# Side-chain replacements in a minibinder against TRIM50

The target is the B30.2/SPRY domain of human E3 ubiquitin-protein ligase TRIM50.

Target sequence: DIKLTVWKRLFRKVLPAPEPLKLDPATAHPLLELSKGNTVVQCGLLAQRRASQPERFDYSTCVLASRGFSCGRHYWEVVVGSKSDWRLGVIKGTASRKGKLNRSPEHGVWLIGLKEGRVYEAFACPRVPLPVAGHPHRIGLYLHYEQGELTFFDADRPDDLRPLYTFQADFQGKLYPILDTCWHERGSNSLPMVLPPPSG

Starting binder: SDALIDAIIDAMVRGEKFRSRDEIEAHFHNVGYKVKEFMREEMKEVRREGKRKGRSAAKVRRELRILEAELKKFKRKLRRRRARVLDEFARQQQ

Modelled complex:
């Protein structure tokens, strides 16, 4: 369908250039291993010897990007590959990082995720199952702060972003990208999550 | 296609703070110009790809007519959005 192909290509061009994000090791749960200049995260089997500190997740296997947003339009991508369990989205800088994360917009947490390699859902209230075709290896996120919109895309095809879900919210304060590798005991979910370099 | 055109217009217009009617007119003119030029380049590529792949002239003409109709639709939607933004601006000046 030529008309859809052309309009999808234009839509990609009107989005902001992808953000060059890195992960903040100070926020990383002790089980998480960061590599490749803090652009790759995976959950290990052994806790790293890291200082306990207010900004570090201590229960949920999460890590934040080192940069948060308090205005404007931002686009970034996360490579999840064939990983069977993951969550990703944004979190308010003031949301609790201690104990089990309350994964809902009421608590300043906006996520989608994959469970058991087959169940995609948005962490709305109530949770929304997502009818995702295929298994996207790359997720795009578009934050329009002033309009209160956070949209997730299947970004496997750069010129054919396919929307997965949009949160509507009244954003206030600084929002940080968050990656949640999810817990595993036997390495069945050890594949990493990656902040890829900006295209270009 | 209508929803995607609306999303593109939103992305190019929403969140802009306009200080005058002249700013609104200039911005919408610029949006119209940019999309028209984008579509011109897409139509050129349709012709080039048709030559490369040995496509019939009829198929190439059909695709070009589709894109021309889509540009016309975009221009119509853009004009409607401009009118709403101008009306909103005028009300805020009271």
């Amino acid at each position: 369908d030529i008309k859809l192909t052309v309009w999808k290509r234009l839509f990609r061009k009107v989005l902001p250039a992808p953000e060059p994000l890195k992960l903040d090791p100070a926020t990383a749960h002790p089980l998480l291993e960061l590599s490749k200049g803090n652009t790759v995260v995976q959950c290990g089997l052994l806790a790293q010897r890291r200082a306990s500190q207010p900004e570090r997740f201590d229960y949920s296997t999460c890590v934040l990007a080192s940069r948060g947003f308090s205005c404007g339009r931002h686009y970034w991508e996360v490579v999840v590959g064939s990983k069977s369990d993951w969550r990703l989205g944004v979190i308010k800088g003031t949301a609790s990082r201690k104990g089990k994360l309350n994964r809902s917009p009421e608590h300043g947490v906006w996520l989608i995720g994959l469970k058991e390699g087959r169940v995609y859902e948005a962490f709305a209230c109530p949770r929304v199952p997502l009818p995702v075709a295929g298994h996207p290896h790359r997720i795009g996120l578009y934050l329009h702060y002033e309009q209160g919109e956070l949209t997730f895309f299947d970004a496997d095809r750069p010129d054919d972003l396919r929307p997965l879900y949009t949160f509507q919210a009244d954003f206030q304060g600084k929002l940080y990208p968050i990656l949640d590798t999810c817990w595993h005991e036997r390495g069945s979910n050890s594949l990493p999550m990656v902040l890829p370099p900006p295209s270009g | 296609s209508d929803a995607l055109i609306d999303a593109i217009i939103d992305a190019m217009v929403r969140g802009e703070k306009f200080r005058s009617r002249d700013e609104i007119e200039a911005h919408f003119h610029n949006v119209g110009y940019k999309v028209k030029e984008f579509m011109r380049e897409e139509m050129k590529e349709v012709r080039r790809e048709g030559k490369r792949k040995g496509r019939s002239a009829a198929k190439v003409r059909r695709e070009l007519r589709i894109l021309e109709a889509e540009l016309k639709k975009f221009k119509r939607k853009l004009r409607r959005r401009r009118a709403r933004v101008l009306d909103e601006f005028a009300r805020q000046q009271q």

Nothing here is measured in a laboratory: every structure and outcome is a computed prediction.

## Leucine 4 to histidine

Binder Leu4 rests on target Trp7, Lys8 and Phe11. What does a polar ring do here?

Result: The replacement is predicted to strengthen binding and sets the baseline. His4 trades target Phe11 for target Leu4, and binder Arg14 gains a backbone hydrogen bond to target His144, suggesting a small shift in seating.

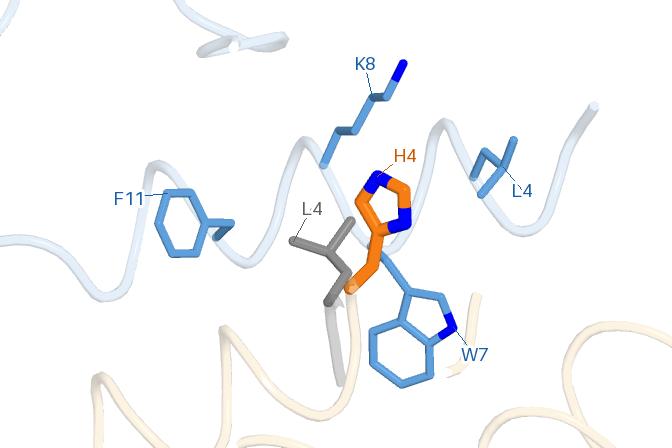
Leucine 4 (gray) to histidine (orange), with target Leu4, Trp7, Lys8 and Phe11 in blue. Each close-up shows one of several predicted models, with close polar atoms joined by dashes; the text goes by what most predictions agree on, which may be fewer bonds.

## Phenylalanine 38 to aspartate, leucine 67 to phenylalanine

Binder Phe38 covers target Val6, Arg9, Leu10 and Lys13, while binder Leu67 meets target Ile2 and Val6. How does this pair fare?

Result: A weaker binder is expected, so the baseline stays. Asp38 reaches only target Leu10, while Phe67 keeps the old partners. Lost hydrophobic cover is a plausible cause, though neither replacement is tested alone.

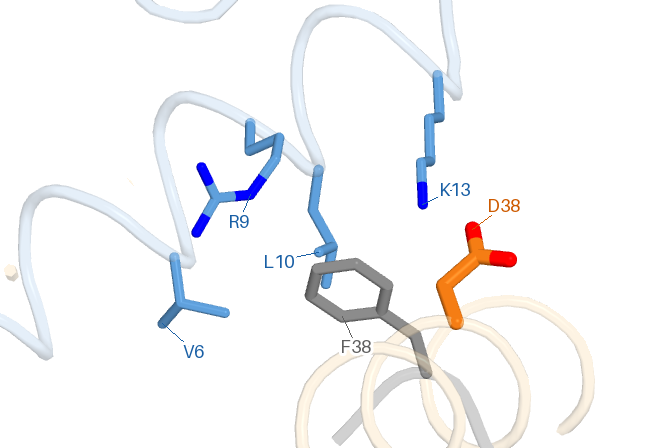
Phenylalanine 38 to aspartate, with target Val6, Arg9, Leu10 and Lys13.

## Alanine 7 to phenylalanine, glutamate 70 to aspartate

Binder Ala7 touches target Phe11; binder Glu70 lies against target Lys3 and hydrogen-bonds to Trp7. What if one grows and the other shortens?

Result: Predicted binding is far weaker, and the candidate is dropped. It cannot be placed reliably, so crowding or a broken hydrogen bond remain guesses.

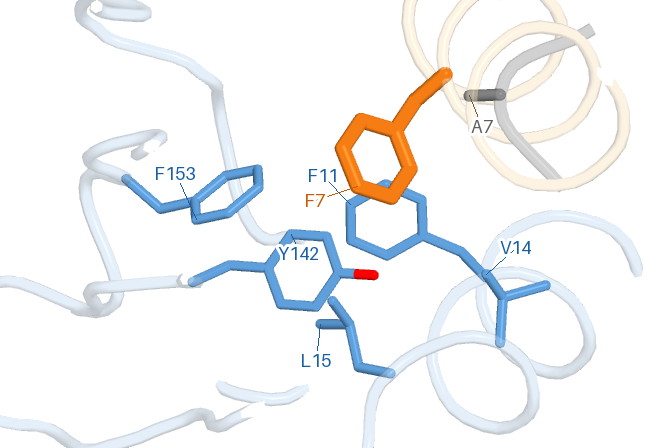
Alanine 7 to phenylalanine, near target Phe11, Val14 and Leu15.

## Alanine 11 to glutamine, lysine 75 to leucine

Binder Ala11 only grazes target Phe11, Val14, Arg73 and Tyr142; binder Lys75 has no lasting contact. Do these replacements matter?

Result: Predicted binding is essentially unchanged, and neither is kept. Gln11 meets target Phe11, Val14 and Leu15 and hydrogen-bonds to Tyr142, but losing the backbone bond to target His144 may offset this.

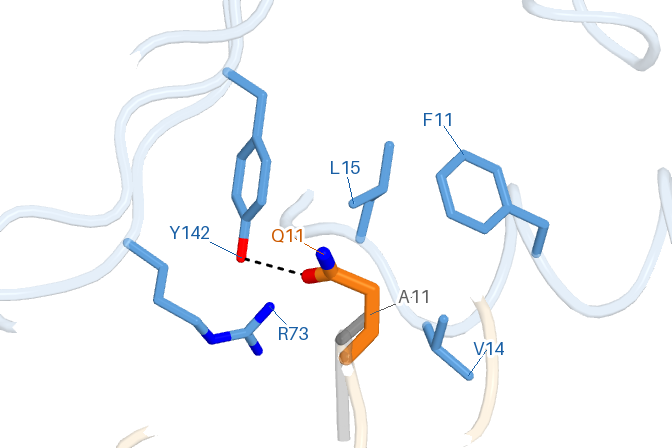
Alanine 11 to glutamine, with target Phe11, Val14, Leu15 and Tyr142.

## Histidine 4 to leucine, methionine 39 to phenylalanine

Binder His4 touches target Leu4, Trp7 and Lys8; binder Met39 sits on target Val6 and Trp7. What does a more hydrophobic pair do?

Result: It is predicted to weaken binding and is set aside. Phe39 keeps the same partners, while binder Leu4 returns to target Phe11 and the His144 bond disappears. Undoing the first replacement probably contributes.

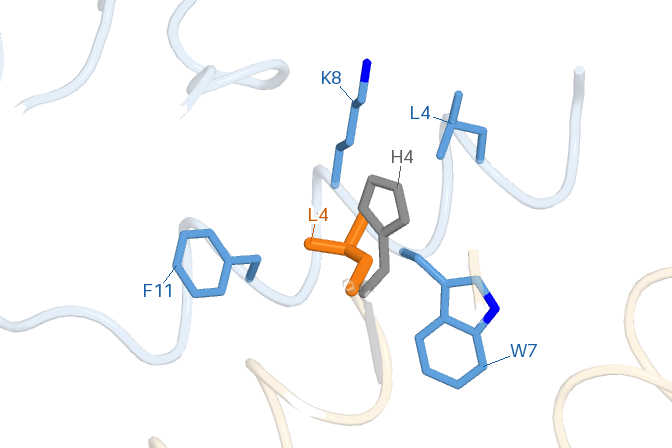
Histidine 4 to leucine, with target Leu4, Trp7, Lys8 and Phe11.

## Histidine 4 to tyrosine

How does a larger ring compare with binder His4 against target Leu4, Trp7 and Lys8?

Result: This candidate is expected to be a weaker binder, so histidine stays. Tyr4 keeps those partners, adds target Phe11 and hydrogen-bonds to the backbone of target Leu161. The contacts do not explain the decline.

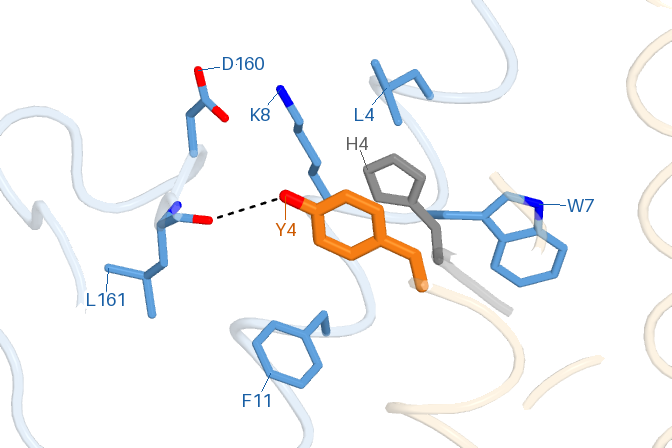
Histidine 4 to tyrosine, with target Leu4, Trp7, Lys8, Phe11 and Leu161.

## Glutamate 70 to tryptophan

Binder Glu70 touches target Lys3 and hydrogen-bonds to Trp7. What happens with an aromatic side chain here?

Result: The replacement is predicted to weaken binding greatly and is discarded. No dependable binding arrangement emerges. Together with the aspartate candidate, this suggests that glutamate's reach and hydrogen bond both matter.

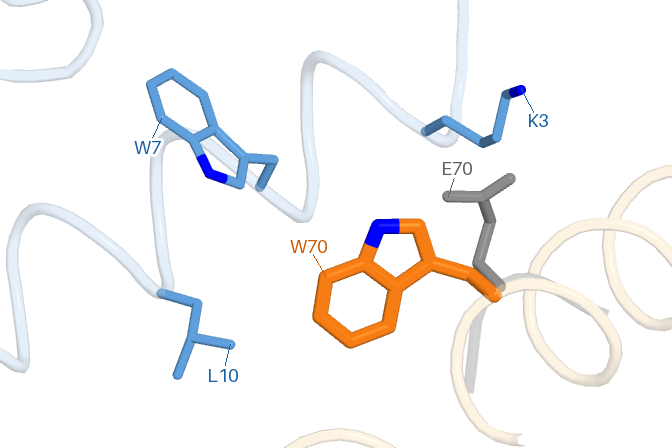
Glutamate 70 to tryptophan, with target Lys3, Trp7 and Leu10.

## Isoleucine 5 to methionine

Binder Ile5 leans on target Trp7. Does a flexible, unbranched chain change anything?

Result: Expected binding is about the same, and isoleucine remains. Met5 also touches target Trp7, so either hydrophobic shape seems to serve.

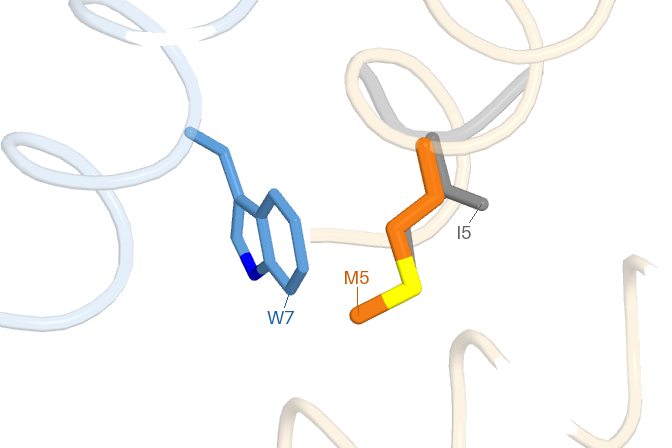
Isoleucine 5 to methionine, beside target Trp7.

## Isoleucine 8 to tyrosine

Binder Ile8 sits among target Trp7, Leu10 and Phe11. How does tyrosine fare in that company?

Result: A far weaker binder is expected, and the baseline stands. The modelled placement is too uncertain to give contacts; the bulky ring probably lacks room.

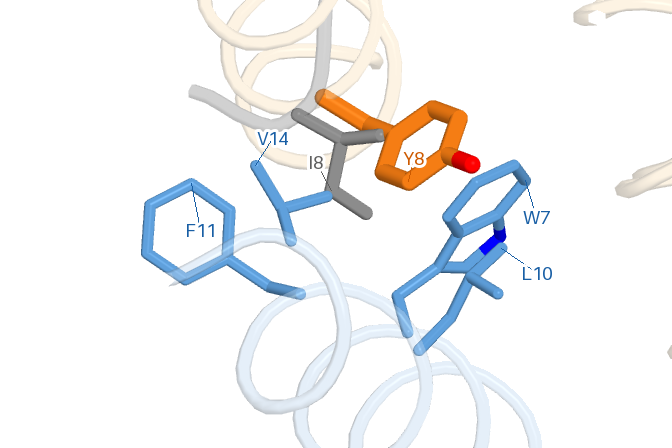
Isoleucine 8 to tyrosine, with target Trp7, Leu10, Phe11 and Val14.

## Isoleucine 8 to valine, alanine 11 to methionine

Binder Ile8 contacts target Trp7, Leu10 and Phe11. One helical turn away, binder Ala11 brushes target Phe11, Val14, Arg73 and Tyr142. What if bulk moves between them?

Result: The pair is predicted to strengthen binding and becomes the baseline. Val8 gives up target Trp7, while Met11 settles against target Phe11, Val14, Leu15 and Tyr142. Filling this hydrophobic patch may help, but the credit cannot be divided.

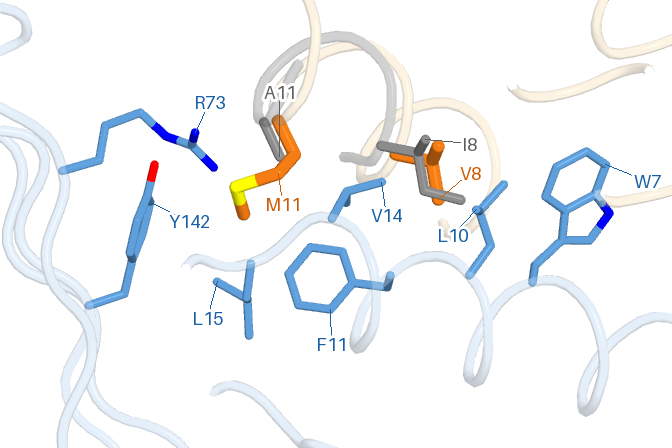
Isoleucine 8 to valine and alanine 11 to methionine, with target Leu10, Phe11, Val14, Leu15 and Tyr142.

## Methionine 39 to asparagine

Binder Met39, on the second helix, lies against target Val6 and Trp7. What does a short amide do there?

Result: Predicted binding weakens, so methionine is retained. Asn39 holds no consistent target contact, probably being too short and polar for this surface.

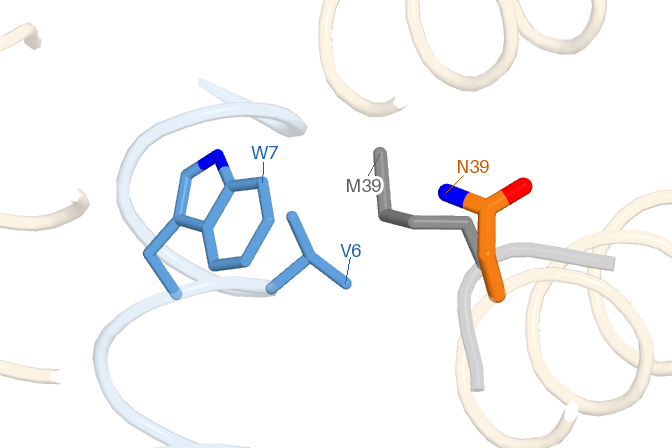
Methionine 39 to asparagine, with target Val6 and Trp7.

## Valine 31 to isoleucine

Binder Val31, also on the second helix, has no regular target partner. Does an extra carbon register?

Result: Predicted binding holds level, and valine stays. Ile31 likewise lacks a target partner, which probably explains it.

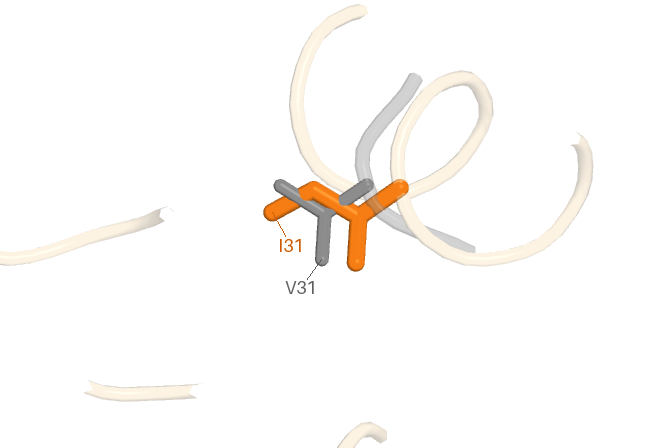
Valine 31 to isoleucine, with no target residue near enough to draw.

## Arginine 14 to lysine, glutamate 63 to leucine

Binder Arg14, in a loop, touches target Gln147 and forms a salt bridge with Glu149; binder Glu63 meets target Ile2. How does this combination compare?

Result: It is expected to be a slightly stronger binder and becomes the baseline. Lys14 keeps both partners and shows the backbone bond to target His144 seen earlier with arginine. Leu63 still meets target Ile2 and may suit its nonpolar surface better, though neither replacement is isolated.

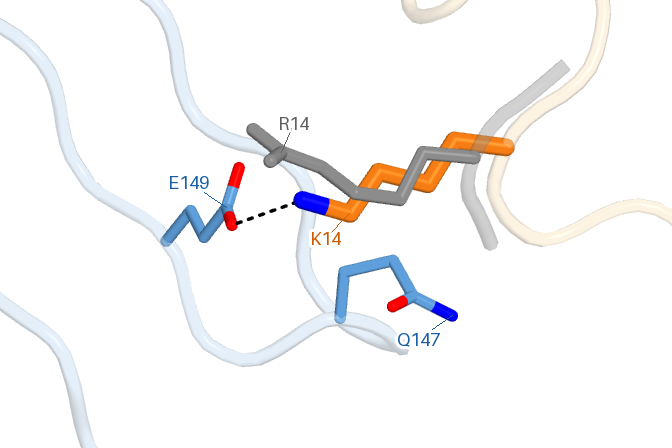
Arginine 14 to lysine, with target Gln147 and Glu149.

## Leucine 63 to methionine

Binder Leu63 rests on target Ile2. What does a longer chain do?

Result: Little change in binding is predicted, and leucine stays. Met63 only skims target Ile2; new backbone hydrogen bonds from binder Met11 and Lys14 to target Arg73 may compensate.

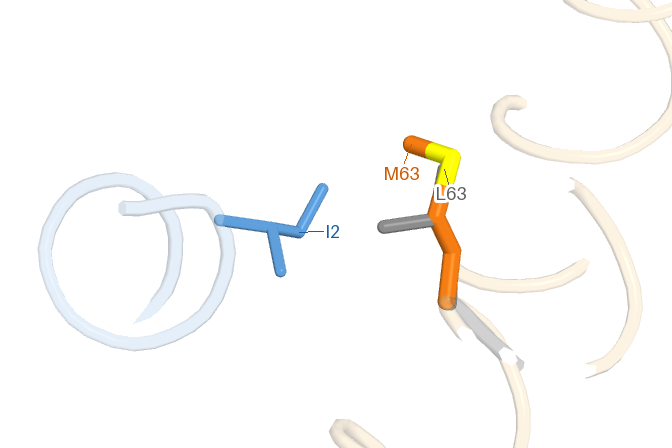
Leucine 63 to methionine, beside target Ile2.

## Valine 85 to glutamate

Binder Val85, on the third helix, makes no sustained target contact. Does a negative charge here matter?

Result: Expected binding is much the same, and the baseline is unchanged. Glu85 also stays off the interface, the likely reason.

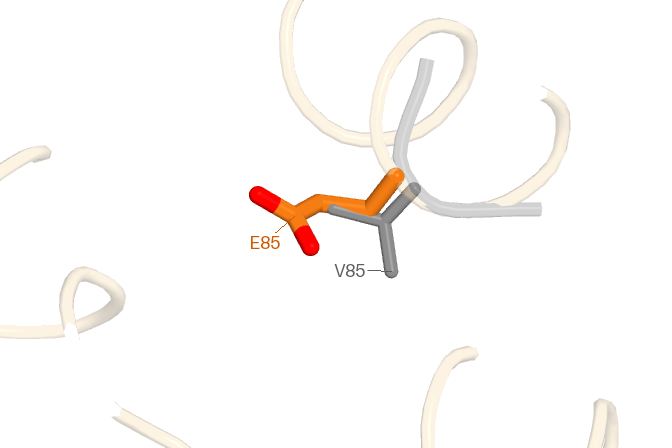
Valine 85 to glutamate, with no target residue near enough to draw.

## Methionine 11 to tyrosine, methionine 12 to tyrosine

Binder Met11 covers target Phe11, Val14, Leu15 and Tyr142; binder Met12 touches target Val14. What do two aromatic rings bring?

Result: They are predicted to weaken binding sharply and are not kept. No reliable complex emerges; crowding by either ring is plausible.

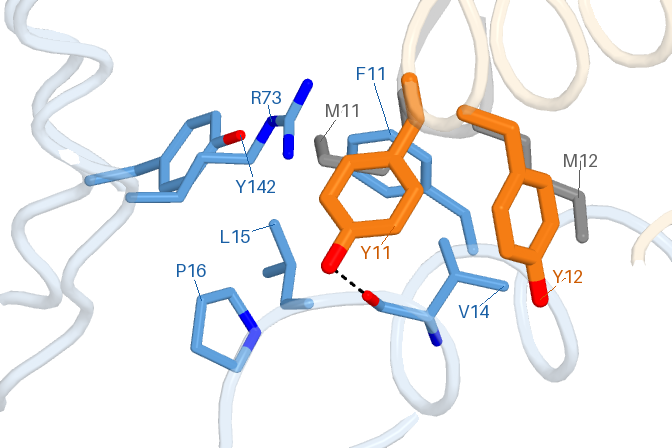
Methionines 11 and 12 to tyrosine, with target Phe11, Val14, Leu15 and Tyr142.

## The final design

The best candidate combines leucine 4 to histidine, isoleucine 8 to valine, alanine 11 to methionine, arginine 14 to lysine and glutamate 63 to leucine. It is expected to be a far stronger binder than the start, with a confidently modelled interface.

Final binder: SDAHIDAVIDMMVKGEKFRSRDEIEAHFHNVGYKVKEFMREEMKEVRREGKRKGRSAAKVRRLLRILEAELKKFKRKLRRRRARVLDEFARQQQ

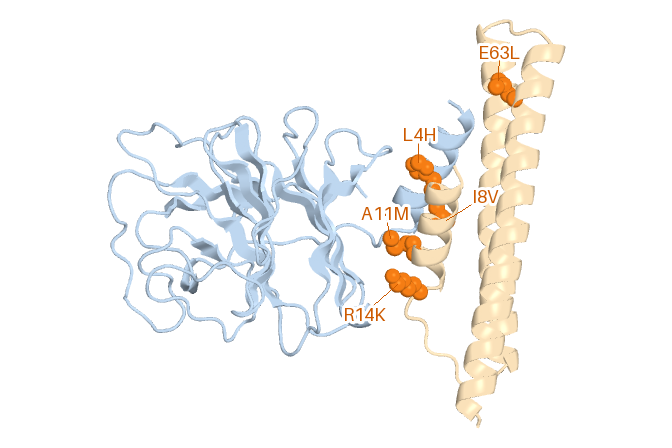
The final complex, with the target pale blue, the binder pale orange and the replaced side chains as orange spheres.

## What does this target want?

The predictions favor closely fitted hydrophobic cover along the target's helical stretch of Ile2, Val6, Trp7, Leu10, Phe11 and Val14. On the binder, that means a compact aliphatic residue at 8 paired with methionine at 11, phenylalanine at 38, methionine at 39, and nonpolar chains at 5 and 63.

They also favor histidine over leucine or tyrosine at binder position 4, and glutamate at 70 to hydrogen-bond with target Trp7. The final model retains salt bridges from binder Lys14 to target Glu149 and from binder Glu42 to target Arg9, though neither charge is tested by removal.

The predictions argue against large rings at binder positions 8 and 70 and a short polar chain at 39. Rings at 7, 11 and 12 and aspartate at 38 or 70 are also suspect, on the evidence of paired replacements only.